Scientist: The target is a PIN domain-containing protein from the Terrabacteria group.

Target sequence: MRLAVDANVLIAELPRVRGRKLVKNPGLNLFIAAKAWEEAVYELPGKIDRIIRQSGMSSADGKAFLEACLALVLERVEIVEQSSYLNWREQALLRIPRDPGDWPTVALALSQDMAIWTNDQDFFGCGLPVWTTETLLAFLESNLLSDTP

Starting binder sequence: MSDETWDEVEEILKDVEEEAGVNTEEEKEEIEEAYEVVEAMFFVAELRGMISEEDADELLSLLEEKAEDFKDTNDLELFLEDLSEEFNKILNR

The two are predicted to dock like this:
């Protein structure tokens, strides 16, 4: 299954075991727009710092946690350069008017006919399939119960 | 990994459970945030070489299993006892 990953869902789920299990799942082919990846790299340290403070772990522990999360993404998620989806920018903006900053994810999905992995309702009605973390987990669980082509 | 780390895990879960006595939707979200912190503690312990990758995976799978059981049973004492027993088994093997 080919998915364009929203920056916010990656930031929220990558620190969780369930999120890393999804990123590692061989049934998923994950893609992120380079612009969305820049946002995730910018925001993820603050997310991890909050978790680390709540646990009493050190800043060195936080750095190790962050580095492990980023390494997993670089191993399992394809970062797609803007040149591959830029031609779709104006169409993408029309499809997500309430959150125009997310146009790179929509443009990527349009350019390669992908679904979107997001928990953000602003993607509702964009005209592409949308999977939340919950619905994605449920779908993969049901497919493990099915072995017929 | 020491008894001190387990004591910290138990306190986080116990505090959340005491506040969440009725298990409302907002209280369920607070429990999930506490599990996020506990998951991070186990993963960092693995990264520091304090537990093996296999031990960390086992602890995280157990935490997820017991969290699901707790949502159904609402029995905090059993939940903490089960986790403590499994944690000590892993540390002592």

Colleague: All structures and binding outcomes here are inferred by computation rather than measured.

Scientist: The first trial gives the binder asparagine in place of Glu27 and aspartate in place of Glu68. What happens?

Colleague: The modelled interface improves greatly, and this design becomes the parent, the running best on which edits are made. Neither position, 27 in a loop or 68 in helix 3, has lasting contact with the target before or after. Elsewhere, binder Tyr35 settles against target Arg16, and binder Leu91 against target Met57. That may help, but the contacts don't show how the edits bring it about.

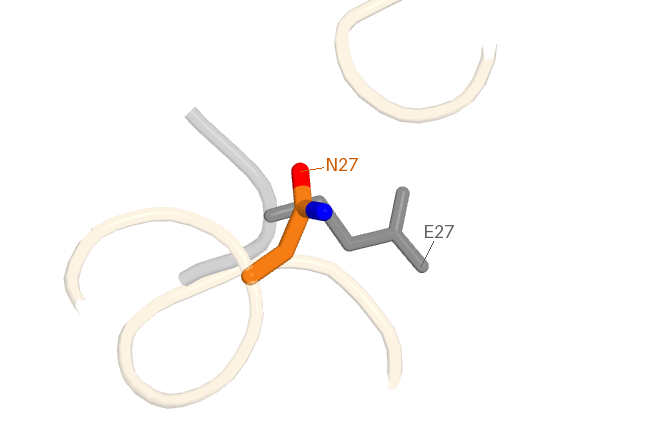
Asparagine in place of binder Glu27, with the old side chain gray and the new one orange; target residues, blue in close-ups, are too distant to appear here. Here and below, any dashes link polar atoms that lie close in one sampled model; a bond that most other predictions lack is treated as absent in the text.

Scientist: What about leucine in place of Glu33 and isoleucine in place of Leu60?

Colleague: That is a far poorer predicted binder than the parent. In helix 2, Leu33 rests against target Gln54, which the glutamate only grazed. In helix 3, Ile60 meets target Val17 as the leucine did. These contacts don't explain the drop.

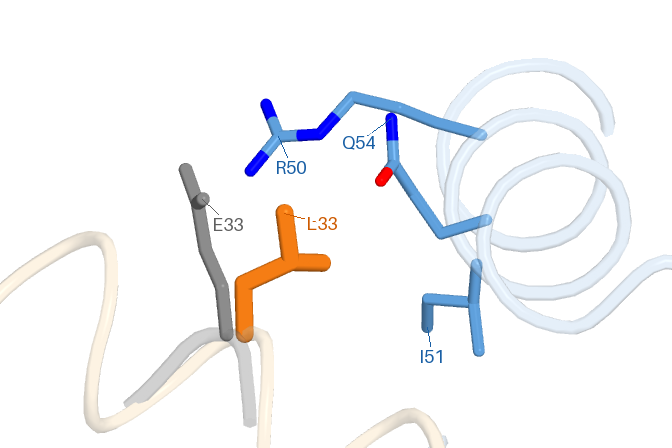
Leucine in place of binder Glu33, with target Arg50, Ile51 and Gln54.

Scientist: And isoleucine in place of Glu32, with arginine in place of Glu36?

Colleague: This helix 2 pair is predicted to diminish binding. Ile32 gives up salt bridges to target Arg16 and Arg18. Arg36 loses the bridge to target Lys47 and the contact with target Ile51, and brings its positive charge close to target Arg16. Binder Tyr35 also leaves that arginine. A new bridge from binder Glu53 to target Lys24 apparently cannot make up for removing acids from a basic patch.

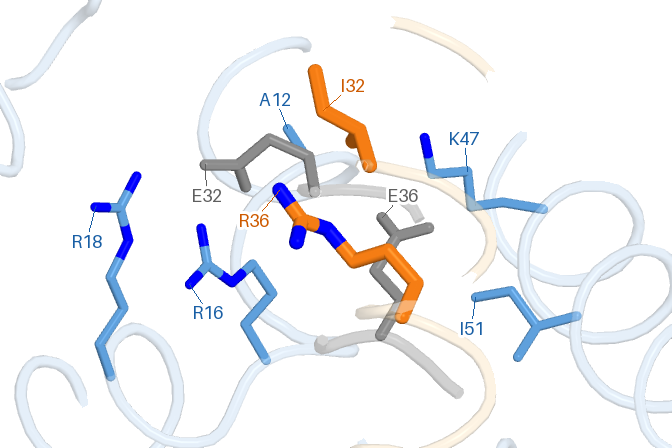
Arginine in place of binder Glu36 and isoleucine in place of Glu32, with target Arg16, Arg18, Lys47 and Ile51.

Scientist: How does methionine in place of Phe43 fare, together with phenylalanine in place of Leu47?

Colleague: The design is predicted to bind far worse. In the parent's helix 2, Phe43 lies against target Arg20, Phe65 and Ala68, and Leu47 against target Ala64 and Ala68. The variant cannot be placed reliably on the target, so its contacts are unknown. Both replacements are hydrophobic, which suggests that shape matters here too.

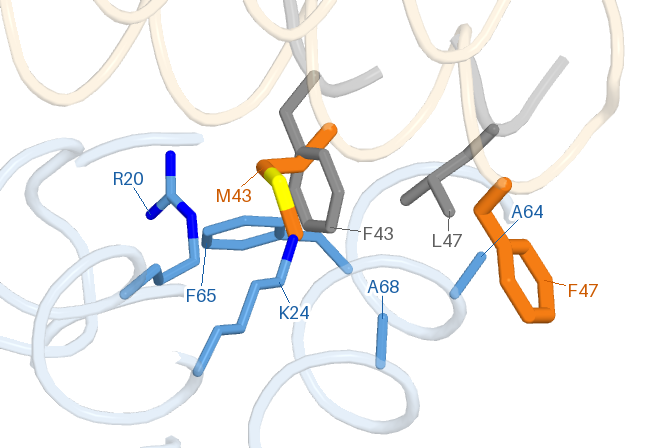
Methionine in place of binder Phe43 and phenylalanine in place of Leu47, with target Arg20, Ala64, Phe65 and Ala68.

Scientist: Suppose the binder has isoleucine in place of Arg48 and methionine in place of Leu60.

Colleague: The modelled interface deteriorates sharply. Arg48, in helix 2, forms a salt bridge with target Asp61, which the shorter, uncharged isoleucine hardly reaches. Met60 keeps the contact with target Val17. The lost bridge is a plausible cause, though the edits aren't tested separately.

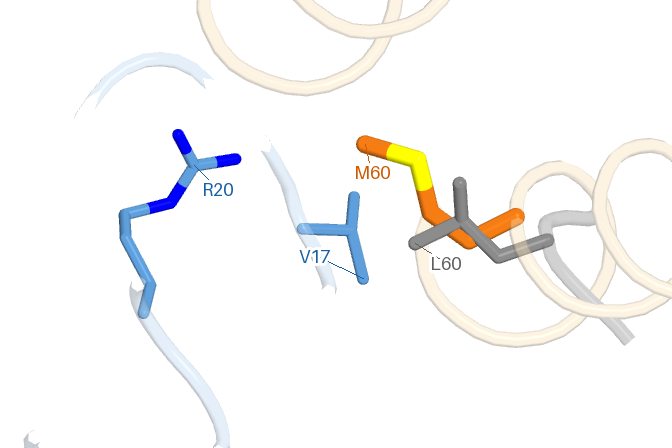
Methionine in place of binder Leu60, with target Val17 and Arg20.

Scientist: What comes of aspartate in place of Glu36 and valine in place of Leu47?

Colleague: They are predicted to diminish binding greatly, and leave no trustworthy bound arrangement. Each keeps its chemical class but shortens the side chain. Aspartate may fall short of target Lys47, or valine of target Ala64 and Ala68, though that is inferred only from the parent's contacts.

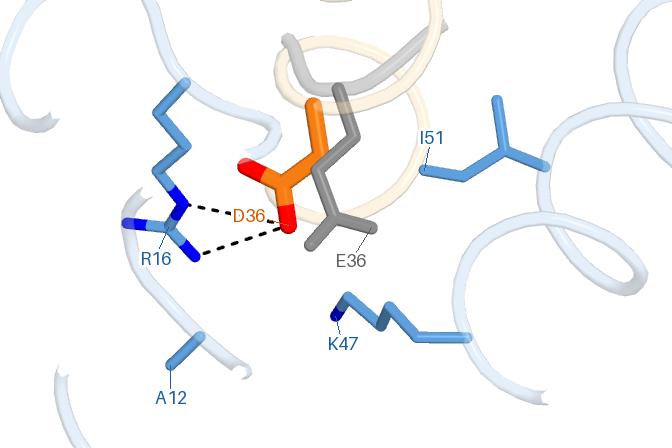
Aspartate in place of binder Glu36, with target Arg16, Lys47 and Ile51.

Scientist: The next trial has glutamine in place of both Glu36 and Glu53. How does it compare?

Colleague: It is a much poorer predicted binder. Gln36 still touches target Arg16 and Ile51, but the neutral amide forms no salt bridge with target Lys47. Position 53, in helix 3, only brushes target Lys24 either way. Binder Glu32, Tyr35 and Leu91 also lose their respective contacts with target Arg18, Arg16 and Met57. As glutamine is about the size of glutamate, the missing charge probably matters.

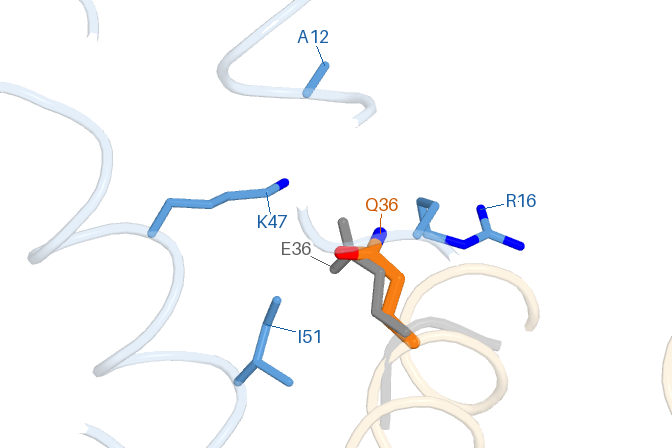
Glutamine in place of binder Glu36, with target Arg16, Lys47 and Ile51.

Scientist: And threonine in place of Val37, with methionine in place of Leu91?

Colleague: The modelled interface deteriorates. In helix 2, Thr37 keeps the valine's contact with target Ser55 and adds target Gln54. In helix 4, Met91 loses the leucine's hold on target Met57, although binder Phe87 now meets that residue. The cost could come from this rearrangement or from threonine's greater polarity.

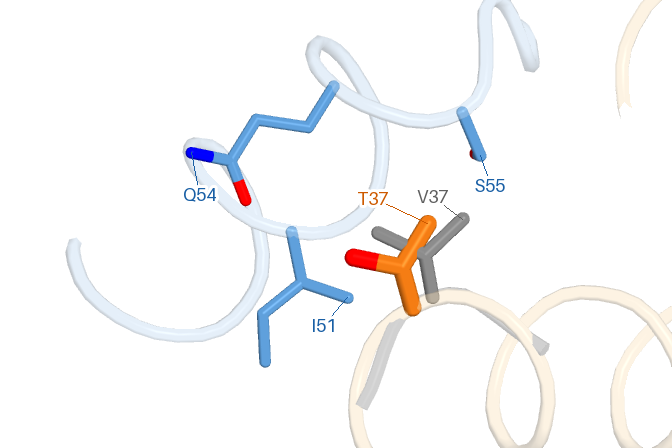
Threonine in place of binder Val37, with target Ile51, Gln54 and Ser55.

Scientist: What do lysine in place of Glu33 and methionine in place of Arg48 do?

Colleague: The result is predicted to bind much worse, and its position on the target is too uncertain to assign contacts. The parent's Glu33 only skims target Gln54, whereas its Arg48 pairs with target Asp61. Methionine cannot supply that charge, though the charge reversal at 33 may also contribute.

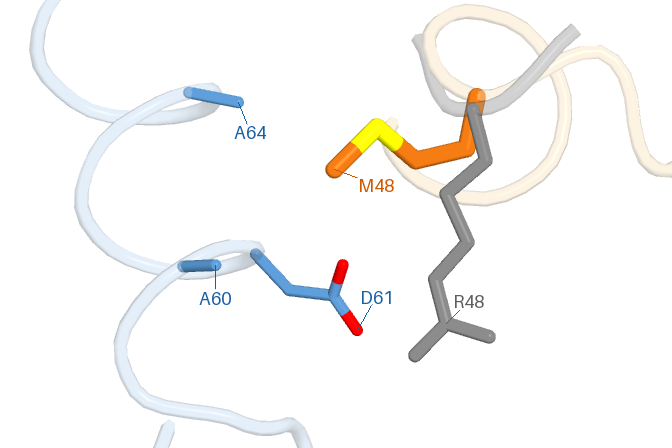
Methionine in place of binder Arg48, with target Ala60, Asp61 and Ala64.

Scientist: How about methionine in place of Glu36 and aspartate in place of Glu39?

Colleague: This pair makes a far poorer predicted binder. Met36 lies along target Arg16, Lys47 and Ile51, but without the salt bridge. Asp39, also in helix 2, retains the bridge to target Arg16 and both the contact and the backbone hydrogen bond with target Val17, yet no longer nestles against the arginine. Binder Glu32 loses its bridges to target Arg16 and Arg18, while binder Glu53 gains one to target Lys24. Nonpolar contact seems a poor substitute for charge pairing here.

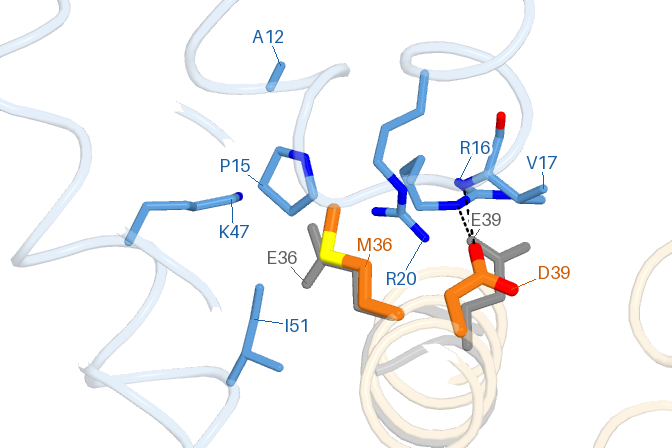
Methionine in place of binder Glu36 and aspartate in place of Glu39, with target Arg16, Val17, Lys47 and Ile51.

Scientist: What follows from tyrosine in place of Glu32 and glutamate in place of Ala40?

Colleague: The modelled interface deteriorates severely, with no dependable placement of the binder. Tyrosine cannot reproduce Glu32's salt bridges to target Arg16 and Arg18. The parent's Ala40, in helix 2, sits against target Phe65, so glutamate probably forces bulk and charge into a tight, nonpolar spot. Either edit could be responsible.

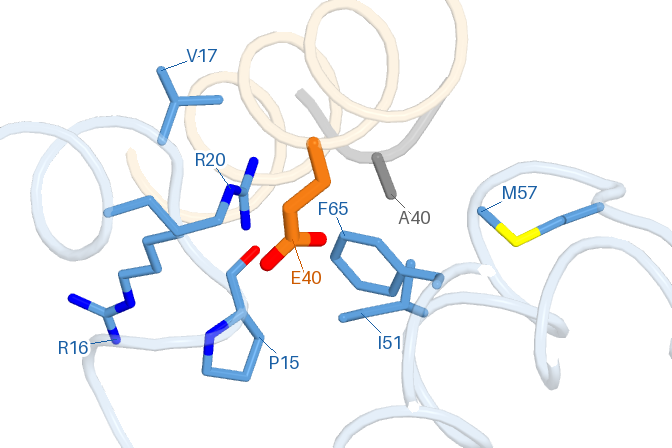
Glutamate in place of binder Ala40, with target Val17, Ile51, Met57 and Phe65.

Scientist: And glycine in place of both Val22 and Ser52?

Colleague: These edits are predicted to boost binding, and both carry forward into a new parent. They lie in loops and make no persistent target contact before or after. Elsewhere, binder Trp6 meets target Val17, binder Asp7 forms a salt bridge with target Lys21, and binder Glu33 hydrogen-bonds to target Gln54. Meanwhile binder Glu32, Glu36 and Leu60 lose their respective contacts with target Arg18, Arg16 and Val17. Glycine's backbone freedom may let the helices settle differently.

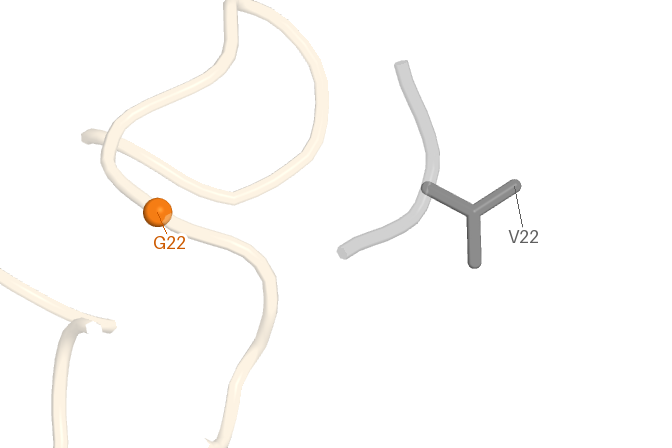
Glycine in place of binder Val22, with the old binder laid onto the new pose and no target residue near enough to draw.

Scientist: What happens with glycine in place of Met1 and tyrosine in place of Trp6?

Colleague: Predicted binding is about the same, so the parent stays. Position 1 has no stable target contact in either form. In helix 1, Tyr6 leans on target Val17 as the tryptophan does, suggesting that either aromatic ring serves.

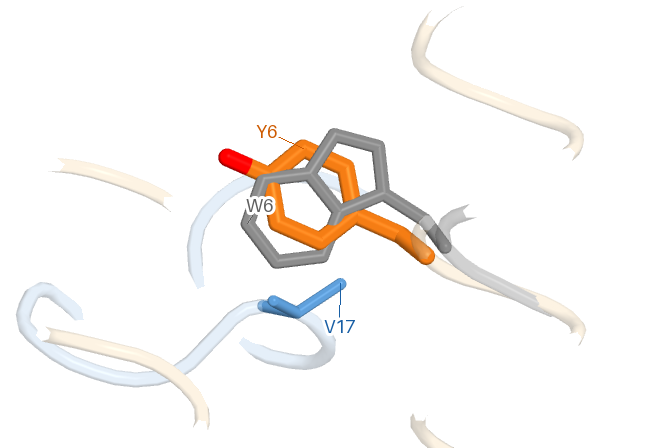
Tyrosine in place of binder Trp6, with target Val17.

Scientist: And with threonine in place of Glu33 and isoleucine in place of Asn88?

Colleague: The modelled interface holds roughly level, and neither edit is kept. Thr33 loses the hydrogen bond to target Gln54 and scarcely reaches it. In helix 4, Ile88 trades a hydrogen bond to the backbone of target Ser55 for contact with target Gly56. Binder Val37 also parts from target Gln54, and binder Phe87 from target Met57. Those interactions may be dispensable, or the new contact may offset them.

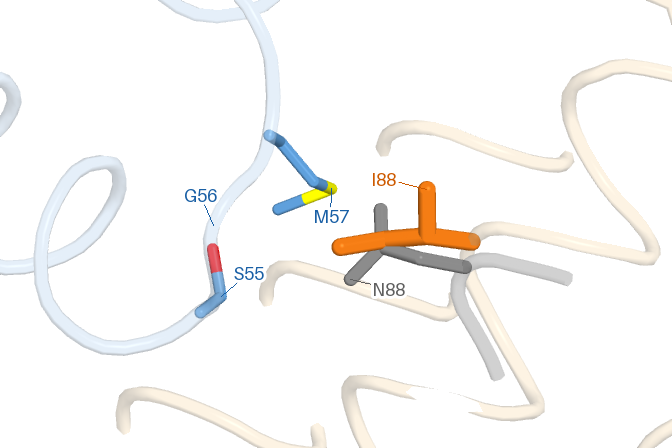
Isoleucine in place of binder Asn88, with target Ser55, Gly56 and Met57.

Scientist: What about methionine in place of Glu33 and phenylalanine in place of Arg48?

Colleague: This design is predicted to bind worse than the parent. Met33 touches target Gln54 without the hydrogen bond, and Phe48 rests against target Asp61 without the salt bridge. Binder Phe87 also loses target Met57. An aromatic ring is probably a poor partner for that carboxylate, consistent with the other uncharged replacements at 48.

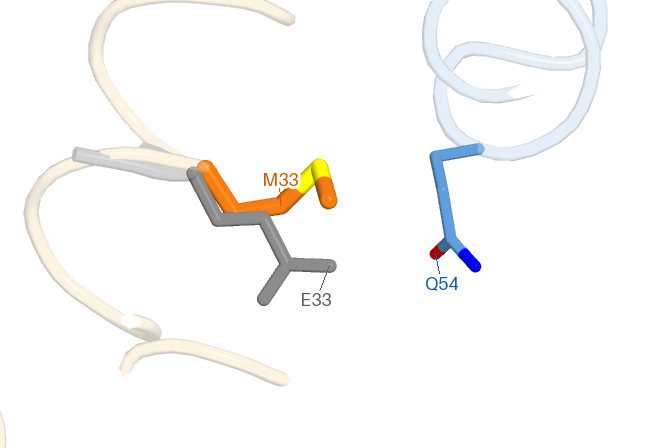
Methionine in place of binder Glu33, with target Gln54.

Scientist: Which design is best overall?

Colleague: The one with asparagine in place of Glu27, aspartate in place of Glu68, and glycine in place of Val22 and Ser52. It is a far better predicted binder than the start, and its interface is modelled with confidence.

Final sequence: MSDETWDEVEEILKDVEEEAGGNTEENKEEIEEAYEVVEAMFFVAELRGMIGEEDADELLSLLEEKADDFKDTNDLELFLEDLSEEFNKILNR

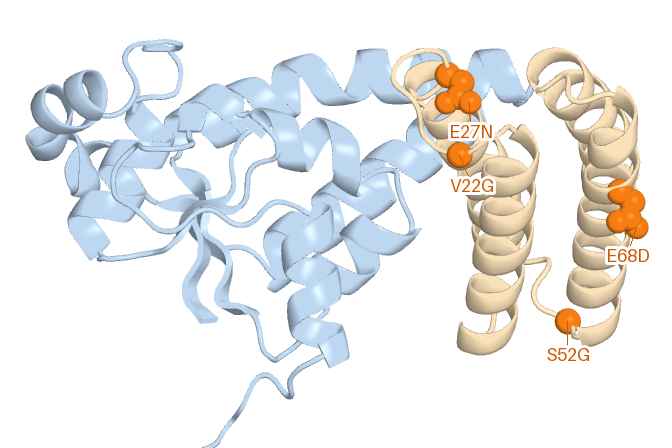
The whole final complex, with the target pale blue, the binder pale orange and the side chains that differ from the start as orange spheres.

Scientist: So what does this target want from a binder?

Colleague: The predictions favor a helix 2 with a nonpolar face flanked by matching charges. Binder Val37, Met41 and Val44 cover the region around target Ser55 and Met57. The binder's small Ala40 and aromatic Phe43 meet target Phe65, and its Leu47 covers target Ala64 and Ala68. On one side, glutamates at binder 36 and 39 pair with target Lys47 and Arg16; on the other, binder Arg48 pairs with target Asp61. In support, an aromatic at binder 6 meets target Val17, binder Asp7 pairs with target Lys21, and binder Phe87 and Leu91 lie against target Met57.

The predictions disfavor shortening the acid at binder 36, removing or reversing its charge, neutralizing 48, putting a large charged residue at 40, and reshaping 43 and 47. Both trials replacing Leu60 also fare poorly, while the hydrogen bonds from 33 and 88 look negotiable. Every trial pairs its edits, so these preferences are inferences. The predicted gains come from positions outside the contact surface, with the residues of helix 2 left unchanged.